A binder for this site has to cover hydrophobic side chains, lie against a stretch of small polar residues, and meet charges of both signs, all with one surface. The site belongs to a bacterial cyclophilin-like domain-containing protein, and the binder is a 79-residue minibinder that faces it with two helices. All structures and binding outcomes here come from computed predictions, not measurements.

Target sequence: MTKIKIIAGNKEIPATLNDTVAAKDFFKRLPVTVTGSNSGIDICCTLSEGKFDPSEKQTGWKNGDISVADGWLALLYGGQEQSGSYPGMMIVGHIEGAYISEVADFPSRTQVTVELA

Starting binder sequence: NIYDRALDQLQELYMATFDELKDDYKAQAAEIRATSPSPEDAEKSISKLGATIIGQIFGLRAILKGLRDQILEAEAAAQ

Predicted structure:
């Protein structure tokens, strides 16, 4: 599990990457700075699609999950109870639980930098 | 070049549309809290609203990905 931090404004959010193909590909691209929009369930950022293994995709998510799929980087802070009908989630990591509410409070538009911890 | 400008415009549309969806959700949630017979009824209605908004968010992302893919394909074909 690789330790990373997510930086937005004066906030530093600790997280980890898992061992999926997509997570390893995302790691190679760090550090990245992307523009995100707060959707009400995640901070959704444009990020060019990378390498992934289709067999590692899942249905749904847990709050705190980070996904990189379909040209999006998503910091998912909400919606897990309604997530069971959404296949194709490529989960690459997870935000440390104590910090999920801080991500939910990100501005409507924010610059997000992801780097090694 | 024209393809980079199209991608930039698509990103701006995406951001503006998300802002509108969030404002609509906030307004509808406030109305539900103001008019519901009980806090329990409000919570149930807001949960249902949340499921609807999540569907709209994912629908929008699928549309925007499709448009972005078309722009990138057109750029590749022009080279």
């Amino acid at each position: 599990m690789t330790k990373i931090k997510i930086i937005a404004g004066n906030k530093e959010i600790p997280a980890t990457l898992n061992d999926t193909v997509a997570a390893k590909d995302f790691f190679k691209r760090l550090p990245v700075t992307v523009t995100g929009s707060n959707s009400g369930i995640d901070i959704c950022c444009t990020l060019s699609e990378g390498k992934f293994d289709p067999s590692e995709k899942q249905t749904g998510w847990k709050n705190g999950d980070i996904s990189v799929a379909d040209g999006w980087l998503a910091l998912l802070y909400g919606g897990q109870e309604q997530s069971g009908s959404y296949p194709g989630m490529m989960i690459v990591g997870h935000i440390e639980g104590a910090y999920i509410s801080e991500v939910a409070d990100f501005p409507s538009r924010t610059q997000v930098t992801v780097e090694l911890a | 070049n024209i393809y980079d400008r199209a991608l930039d415009q698509l990103q701006e549309l995406y951001m503006a549309t998300f802002d509108e969806l969030k404002d609509d959700y906030k307004a509808q949630a406030a109305e539900i809290r103001a008019t519901s017979p009980s806090p329990e009824d409000a919570e149930k209605s807001i949960s249902k609203l949340g499921a609807t908004i999540i569907g709209q968010i994912f629908g929008l992302r699928a549309i925007l990905k499709g448009l972005r893919d078309q722009i990138l394909e057109a750029e590749a074909a022009a080279q």

The starting sequence is the first working design. Each new design is made from the working design and compared with it, and its mutations are kept only if it ranks higher.

What happens when helix 2 of the binder takes A51M/F58S? The pair is predicted to weaken binding greatly, and it is dropped. Binder A51 rests against target Q82, while F58 lies among the target's W61, Y86 and M89. The mutant cannot be placed reliably on the target, so its contacts are unknown. Trading a phenyl ring for a small hydroxyl group in a hydrophobic cluster is a plausible cause, though the effect of the longer side chain at 51 cannot be separated from it.

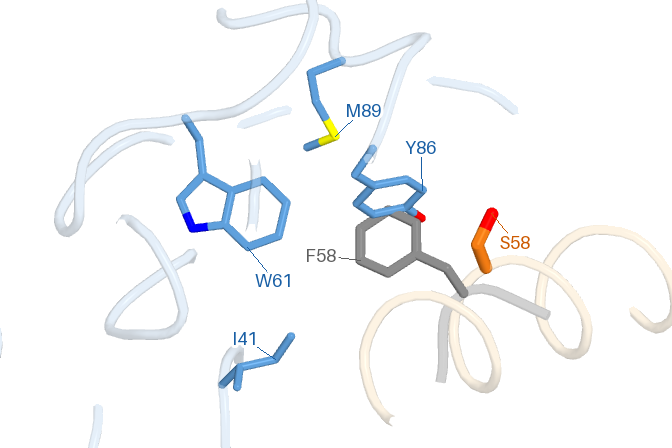
F58S beside target I41, W61, Y86 and M89, with the old side chain gray, the new one orange and target residues blue. Throughout, dashed lines are the polar contacts of just the one model drawn; the discussion ignores those that don't recur across predictions.

How does M15Y, on helix 1, fare? Predicted binding is about the same, so methionine stays. M15 lies along target T35, G36, S37 and R109, and tyrosine keeps only S37 and R109. Elsewhere, binder R68 reaches target T46 and binder F18 leaves target C44. A rigid ring appears to offer no net advantage over the flexible chain.

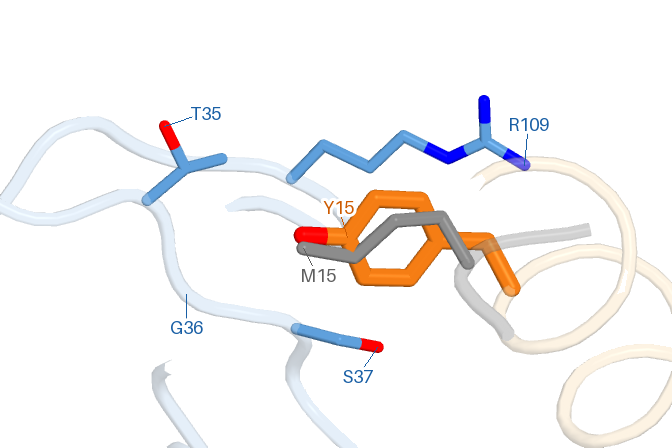
M15Y with target T35, G36, S37 and R109.

What does K22Q do, farther along the same helix? It leaves predicted binding essentially unchanged and is not kept. The lysine hydrogen-bonds to target S108 and the backbone of N38, and leans on N38 and S39. Glutamine only grazes target N38 and G40. The lost bonds may be worth little because exposed polar groups can bond to water instead.

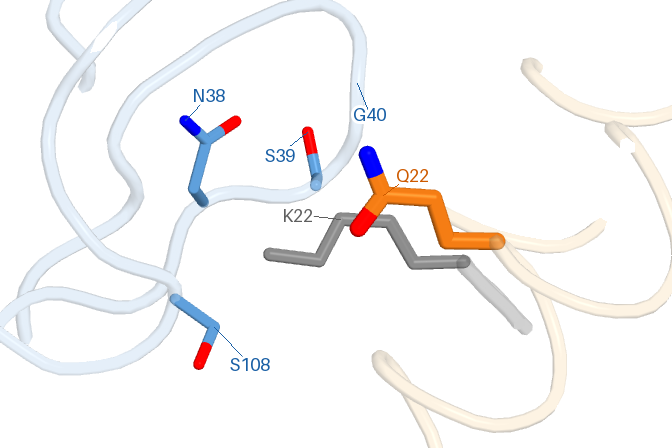
K22Q near target N38, S39, G40 and S108.

What follows from A16Q/R61H, one mutation on each helix? This design is predicted to weaken binding sharply and is set aside. Binder A16 only brushes target R109, whereas R61 forms a salt bridge with target D42, hydrogen-bonds to S39 and lies against C44 and W72. No dependable arrangement emerges for the mutant complex. Histidine is shorter than arginine and mostly uncharged, so it probably cannot do the same jobs, although A16Q may contribute to the loss.

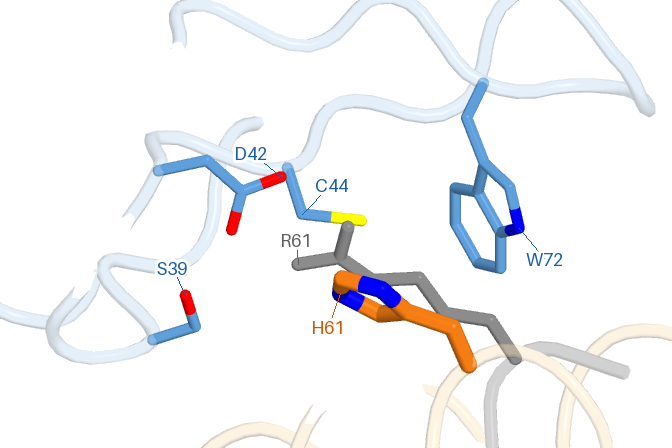
R61H among target S39, D42, C44 and W72.

How does the binder respond to A16D/I53H? Together they are predicted to strengthen binding greatly, and both enter the working design. Where alanine hardly reached target R109, D16 forms a salt bridge, adding to the binder's acidic E12 and D19 near that arginine. On helix 2, I53 had no lasting contact, but H53 hydrogen-bonds to the backbone of target S39. Hydrogen bonds also appear from binder Y14 to target T46 and from binder D19 to target S108. Each mutation gives a nearly idle position a polar partner, and either or both could account for the gain.

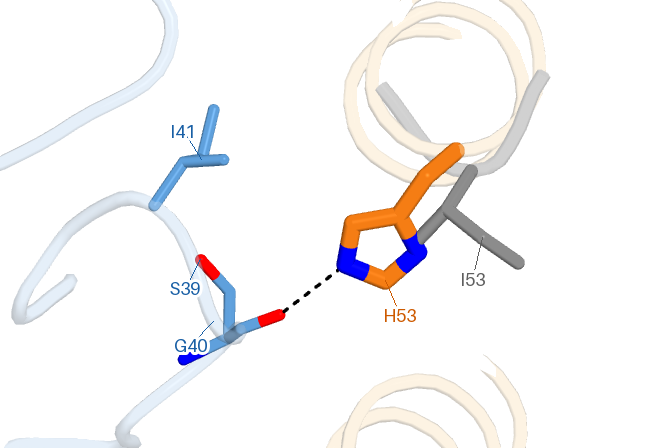
I53H alongside target S39, G40 and I41.

What is the effect of S47T/R61M on helix 2? The combination is predicted to weaken binding, so neither is kept. Binder S47 hydrogen-bonds to target Q82, which threonine scarcely meets. M61 still lies on target W72 and makes a backbone hydrogen bond to it, but the salt bridge to D42 and the contact with C44 are gone. Both replacements of R61 remove its positive charge, which suggests that pairing with target D42 matters, though each comes with a second mutation.

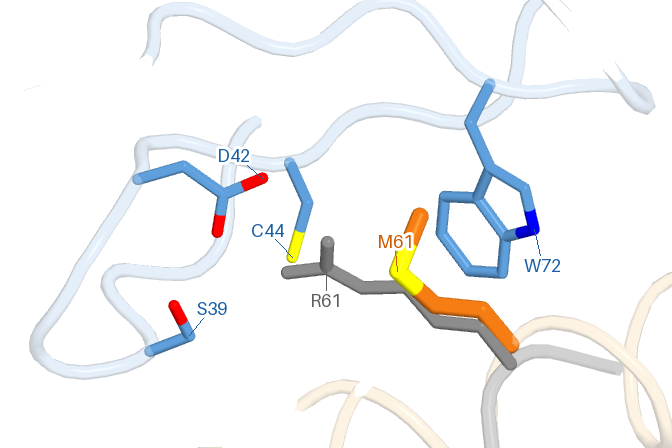
R61M with target S39, D42, C44 and W72.

Where does K22L leave the binder? Predicted binding holds level, and the working design keeps its lysine. K22 now lies against target N38, S39 and G40, while leucine touches only S39. Small exchanges occur elsewhere, with binder Q11 replacing Y14 as the hydrogen-bond partner of target T46. As with glutamine, the result suggests that position 22 does not need a charge.

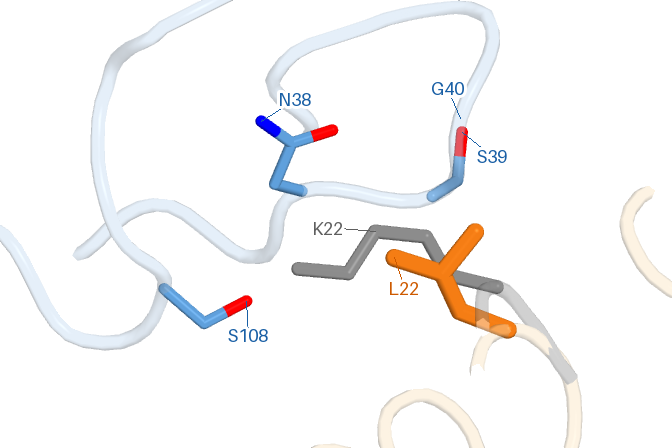
K22L next to target N38, S39, G40 and S108.

What comes of I54V/F58W, a turn apart on helix 2? They are predicted to weaken binding and are discarded. Binder I54 touches target I41, W61, G79, Q82 and Y86, and valine, one carbon smaller, loses W61 and G79. W58 keeps the same target partners as phenylalanine: W61, Y86 and M89. The valine may leave a gap, or the larger indole may fit the cluster less well, and this design cannot distinguish the two.

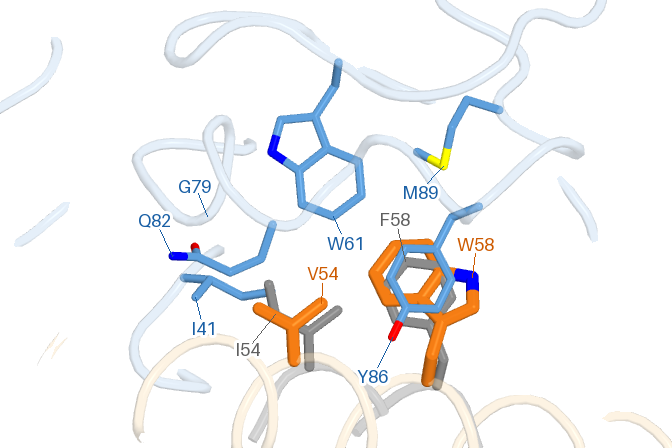
I54V/F58W amid target I41, W61, G79, Q82, Y86 and M89.

How does A51Y/L64M compare? It makes no appreciable difference to predicted binding and is not carried forward. Tyrosine sits against target Q82 as alanine did, and methionine takes over leucine's contact with target W72. Binder Y14 shifts its hydrogen bond from target T46 to the backbone of C44, and binder R68 lets go of target G71. Neither new side chain finds a new partner, which may be why so little changes.

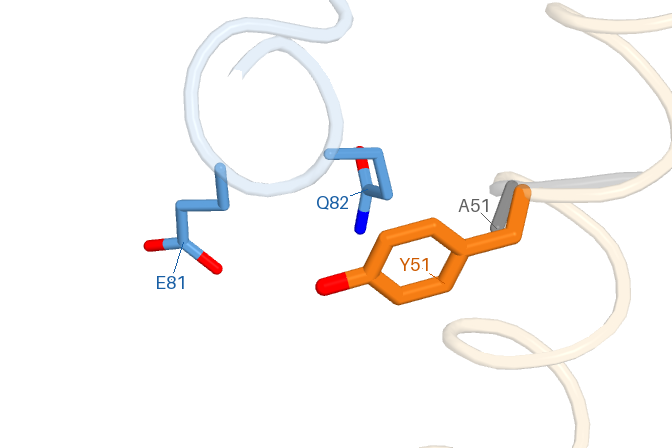
A51Y beside target E81 and Q82.

What about S47L? Binding is predicted to stay much as it is, so serine remains. The hydrogen bond to target Q82 gives way to a contact between leucine and the neighbouring target E81. One modest interaction seems to substitute for another, which also makes the loss of that bond a less likely explanation for the S47T/R61M result.

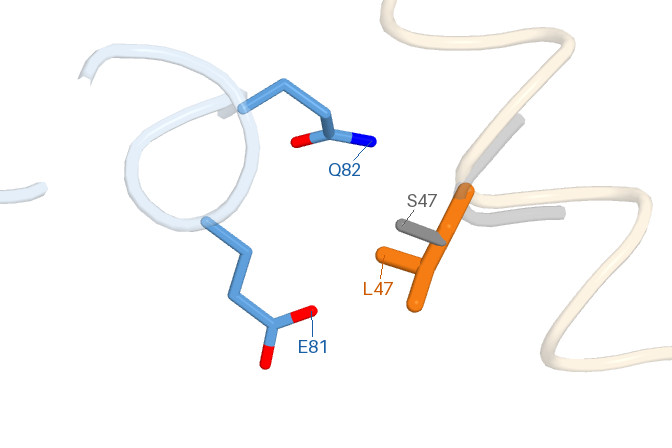
S47L with target E81 and Q82.

What does E12N change on helix 1? Its predicted effect on binding is negligible, and E12 is retained. The glutamate forms a salt bridge with target R109, while the shorter, neutral asparagine is almost out of reach. Binder D16 and D19 are still available to that arginine, so a further acid is probably redundant.

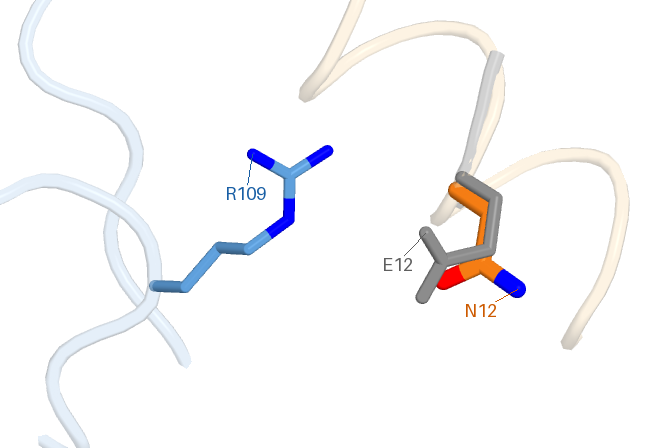
E12N and target R109.

How do the neighbouring mutations K22L/D23A perform? Predicted binding is again about even, and neither is adopted. Leucine keeps the contact with target S39 and gives up N38 and G40, as before. Binder position 23 has no persistent target contact as either aspartate or alanine, consistent with this design behaving like K22L alone.

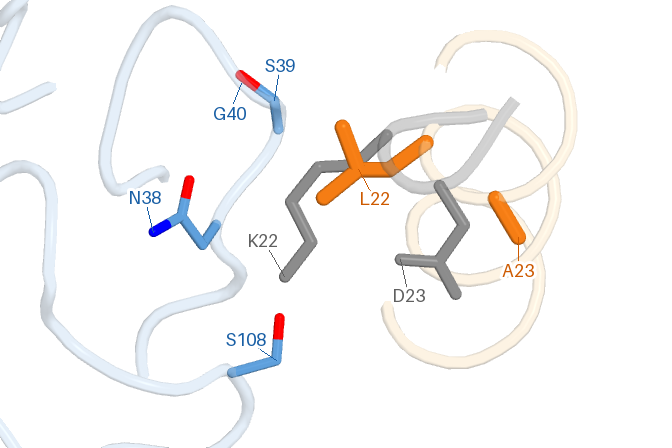
K22L/D23A near target N38, S39, G40 and S108.

What results from L64V on helix 2? It is predicted to strengthen binding, and V64 joins the working design. Both leucine and valine rest on target W72, so the visible differences lie elsewhere. Binder F18 gains contacts with target S39 and C44, binder Y14 presses against target T46 instead of hydrogen-bonding to it, and binder R68 leaves target G71. A side chain branched close to the backbone may let the helices settle differently around the tryptophan, but the contacts alone do not establish the cause.

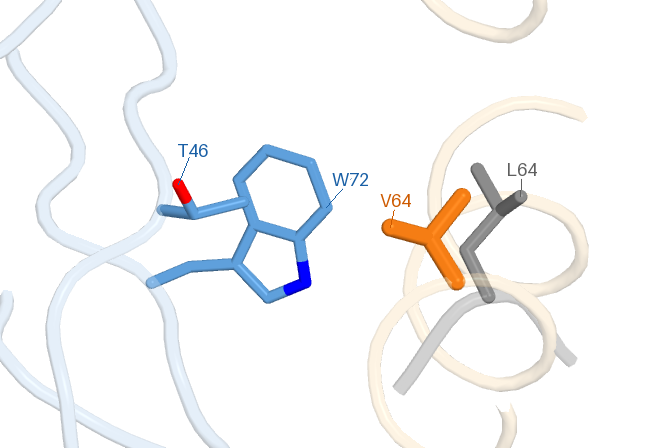
L64V beside target T46 and W72.

And V64I, at the same position? No real change in binding is predicted, so valine stays. Isoleucine also rests on target W72, while binder F18 loses its contact with target S39. Isoleucine is the same size as leucine yet performs like valine, whose branched beta carbon it shares. Methionine, tried alongside A51Y, lacks that branch and performed like leucine. Shape therefore seems a better explanation than size.

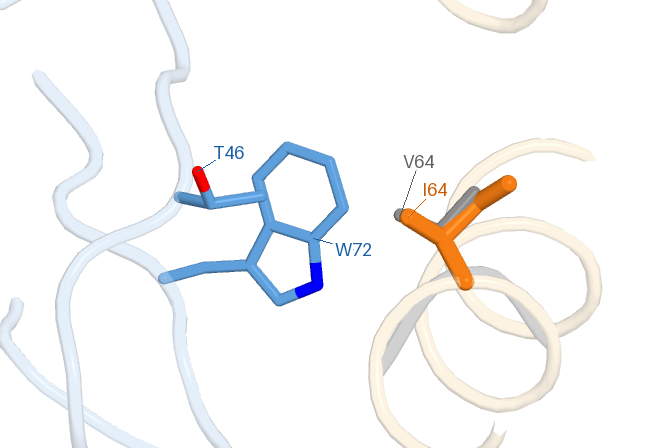
V64I with target T46 and W72.

What does F18V/K22L do on helix 1? The pair is predicted to strengthen binding, and both mutations pass into the working design. F18 spread across target S37, S39, C44 and W72, whereas valine touches only S39. L22 retains target S39 and G40 but loses N38, and binder S47 gains a backbone hydrogen bond to target Q82. The mostly shrinking contacts do not explain the gain. Since K22L was neutral earlier, a smaller residue at 18 may sit more easily against the target's strands, but F18V is not tested alone and the two could act together.

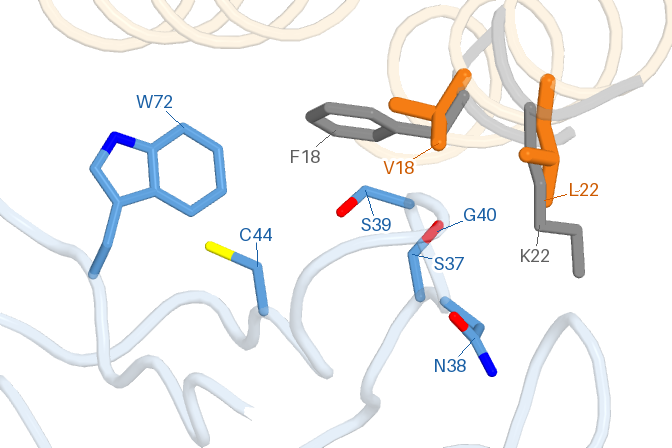
F18V/K22L against target S37, N38, S39, G40, C44 and W72.

How does Y3F/M15G turn out? Predicted binding is roughly unchanged, and the working design stands. Binder position 3 makes no sustained target contact with either ring. M15 lies on target T35, S37 and R109 and has a backbone hydrogen bond to R109, while glycine only skims S37 and R109. Taken with M15Y, this suggests that the methionine contributes less than its contacts imply.

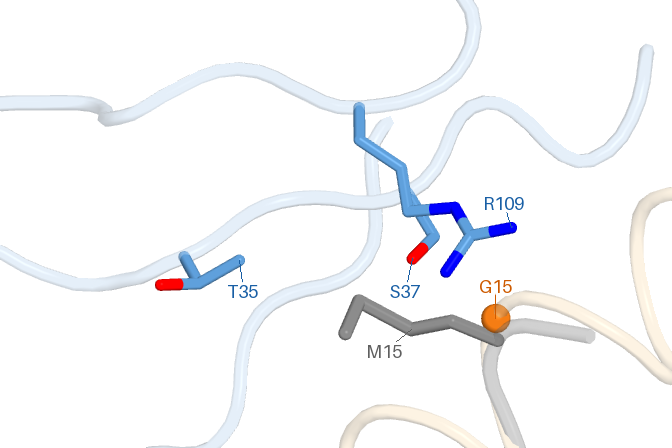
M15G near target T35, S37 and R109.

The best design overall carries A16D/F18V/K22L/I53H/L64V. It is predicted to bind far more strongly than the start, and its interface is modelled with confidence.

Its sequence: NIYDRALDQLQELYMDTVDELLDDYKAQAAEIRATSPSPEDAEKSISKLGATHIGQIFGLRAIVKGLRDQILEAEAAAQ

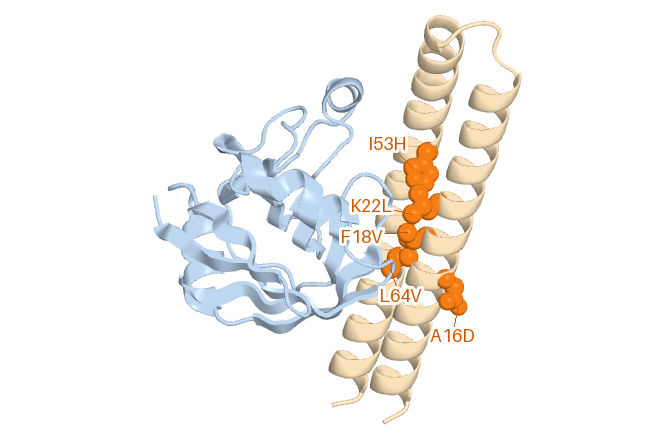
The whole final complex, with the target pale blue, the binder pale orange and the side chains that differ from the start as orange spheres.

For this target, the predictions favor a hydrophobic centre on helix 2, with binder I54 against target I41, Q82 and Y86, and binder F58 against target W61, Y86 and M89. Beside it they favor an arginine at 61, which pairs with target D42 while covering C44 and W72, and a beta-branched valine or isoleucine at 64 on target W72. Two further features are supported as pairs. One is an aspartate at 16 for target R109 with a histidine at 53 for the backbone of target S39. The other is a compact valine at 18 with a leucine at 22, over target S39 and G40.

Binder positions 3, 12, 15, 23, 47 and 51 appear tolerant of the mutations tried, even where a salt bridge or hydrogen bond is lost. The changes to avoid, on the evidence of paired mutations, are removing the long, positively charged side chain at 61 and disturbing the fit of isoleucine and phenylalanine at 54 and 58.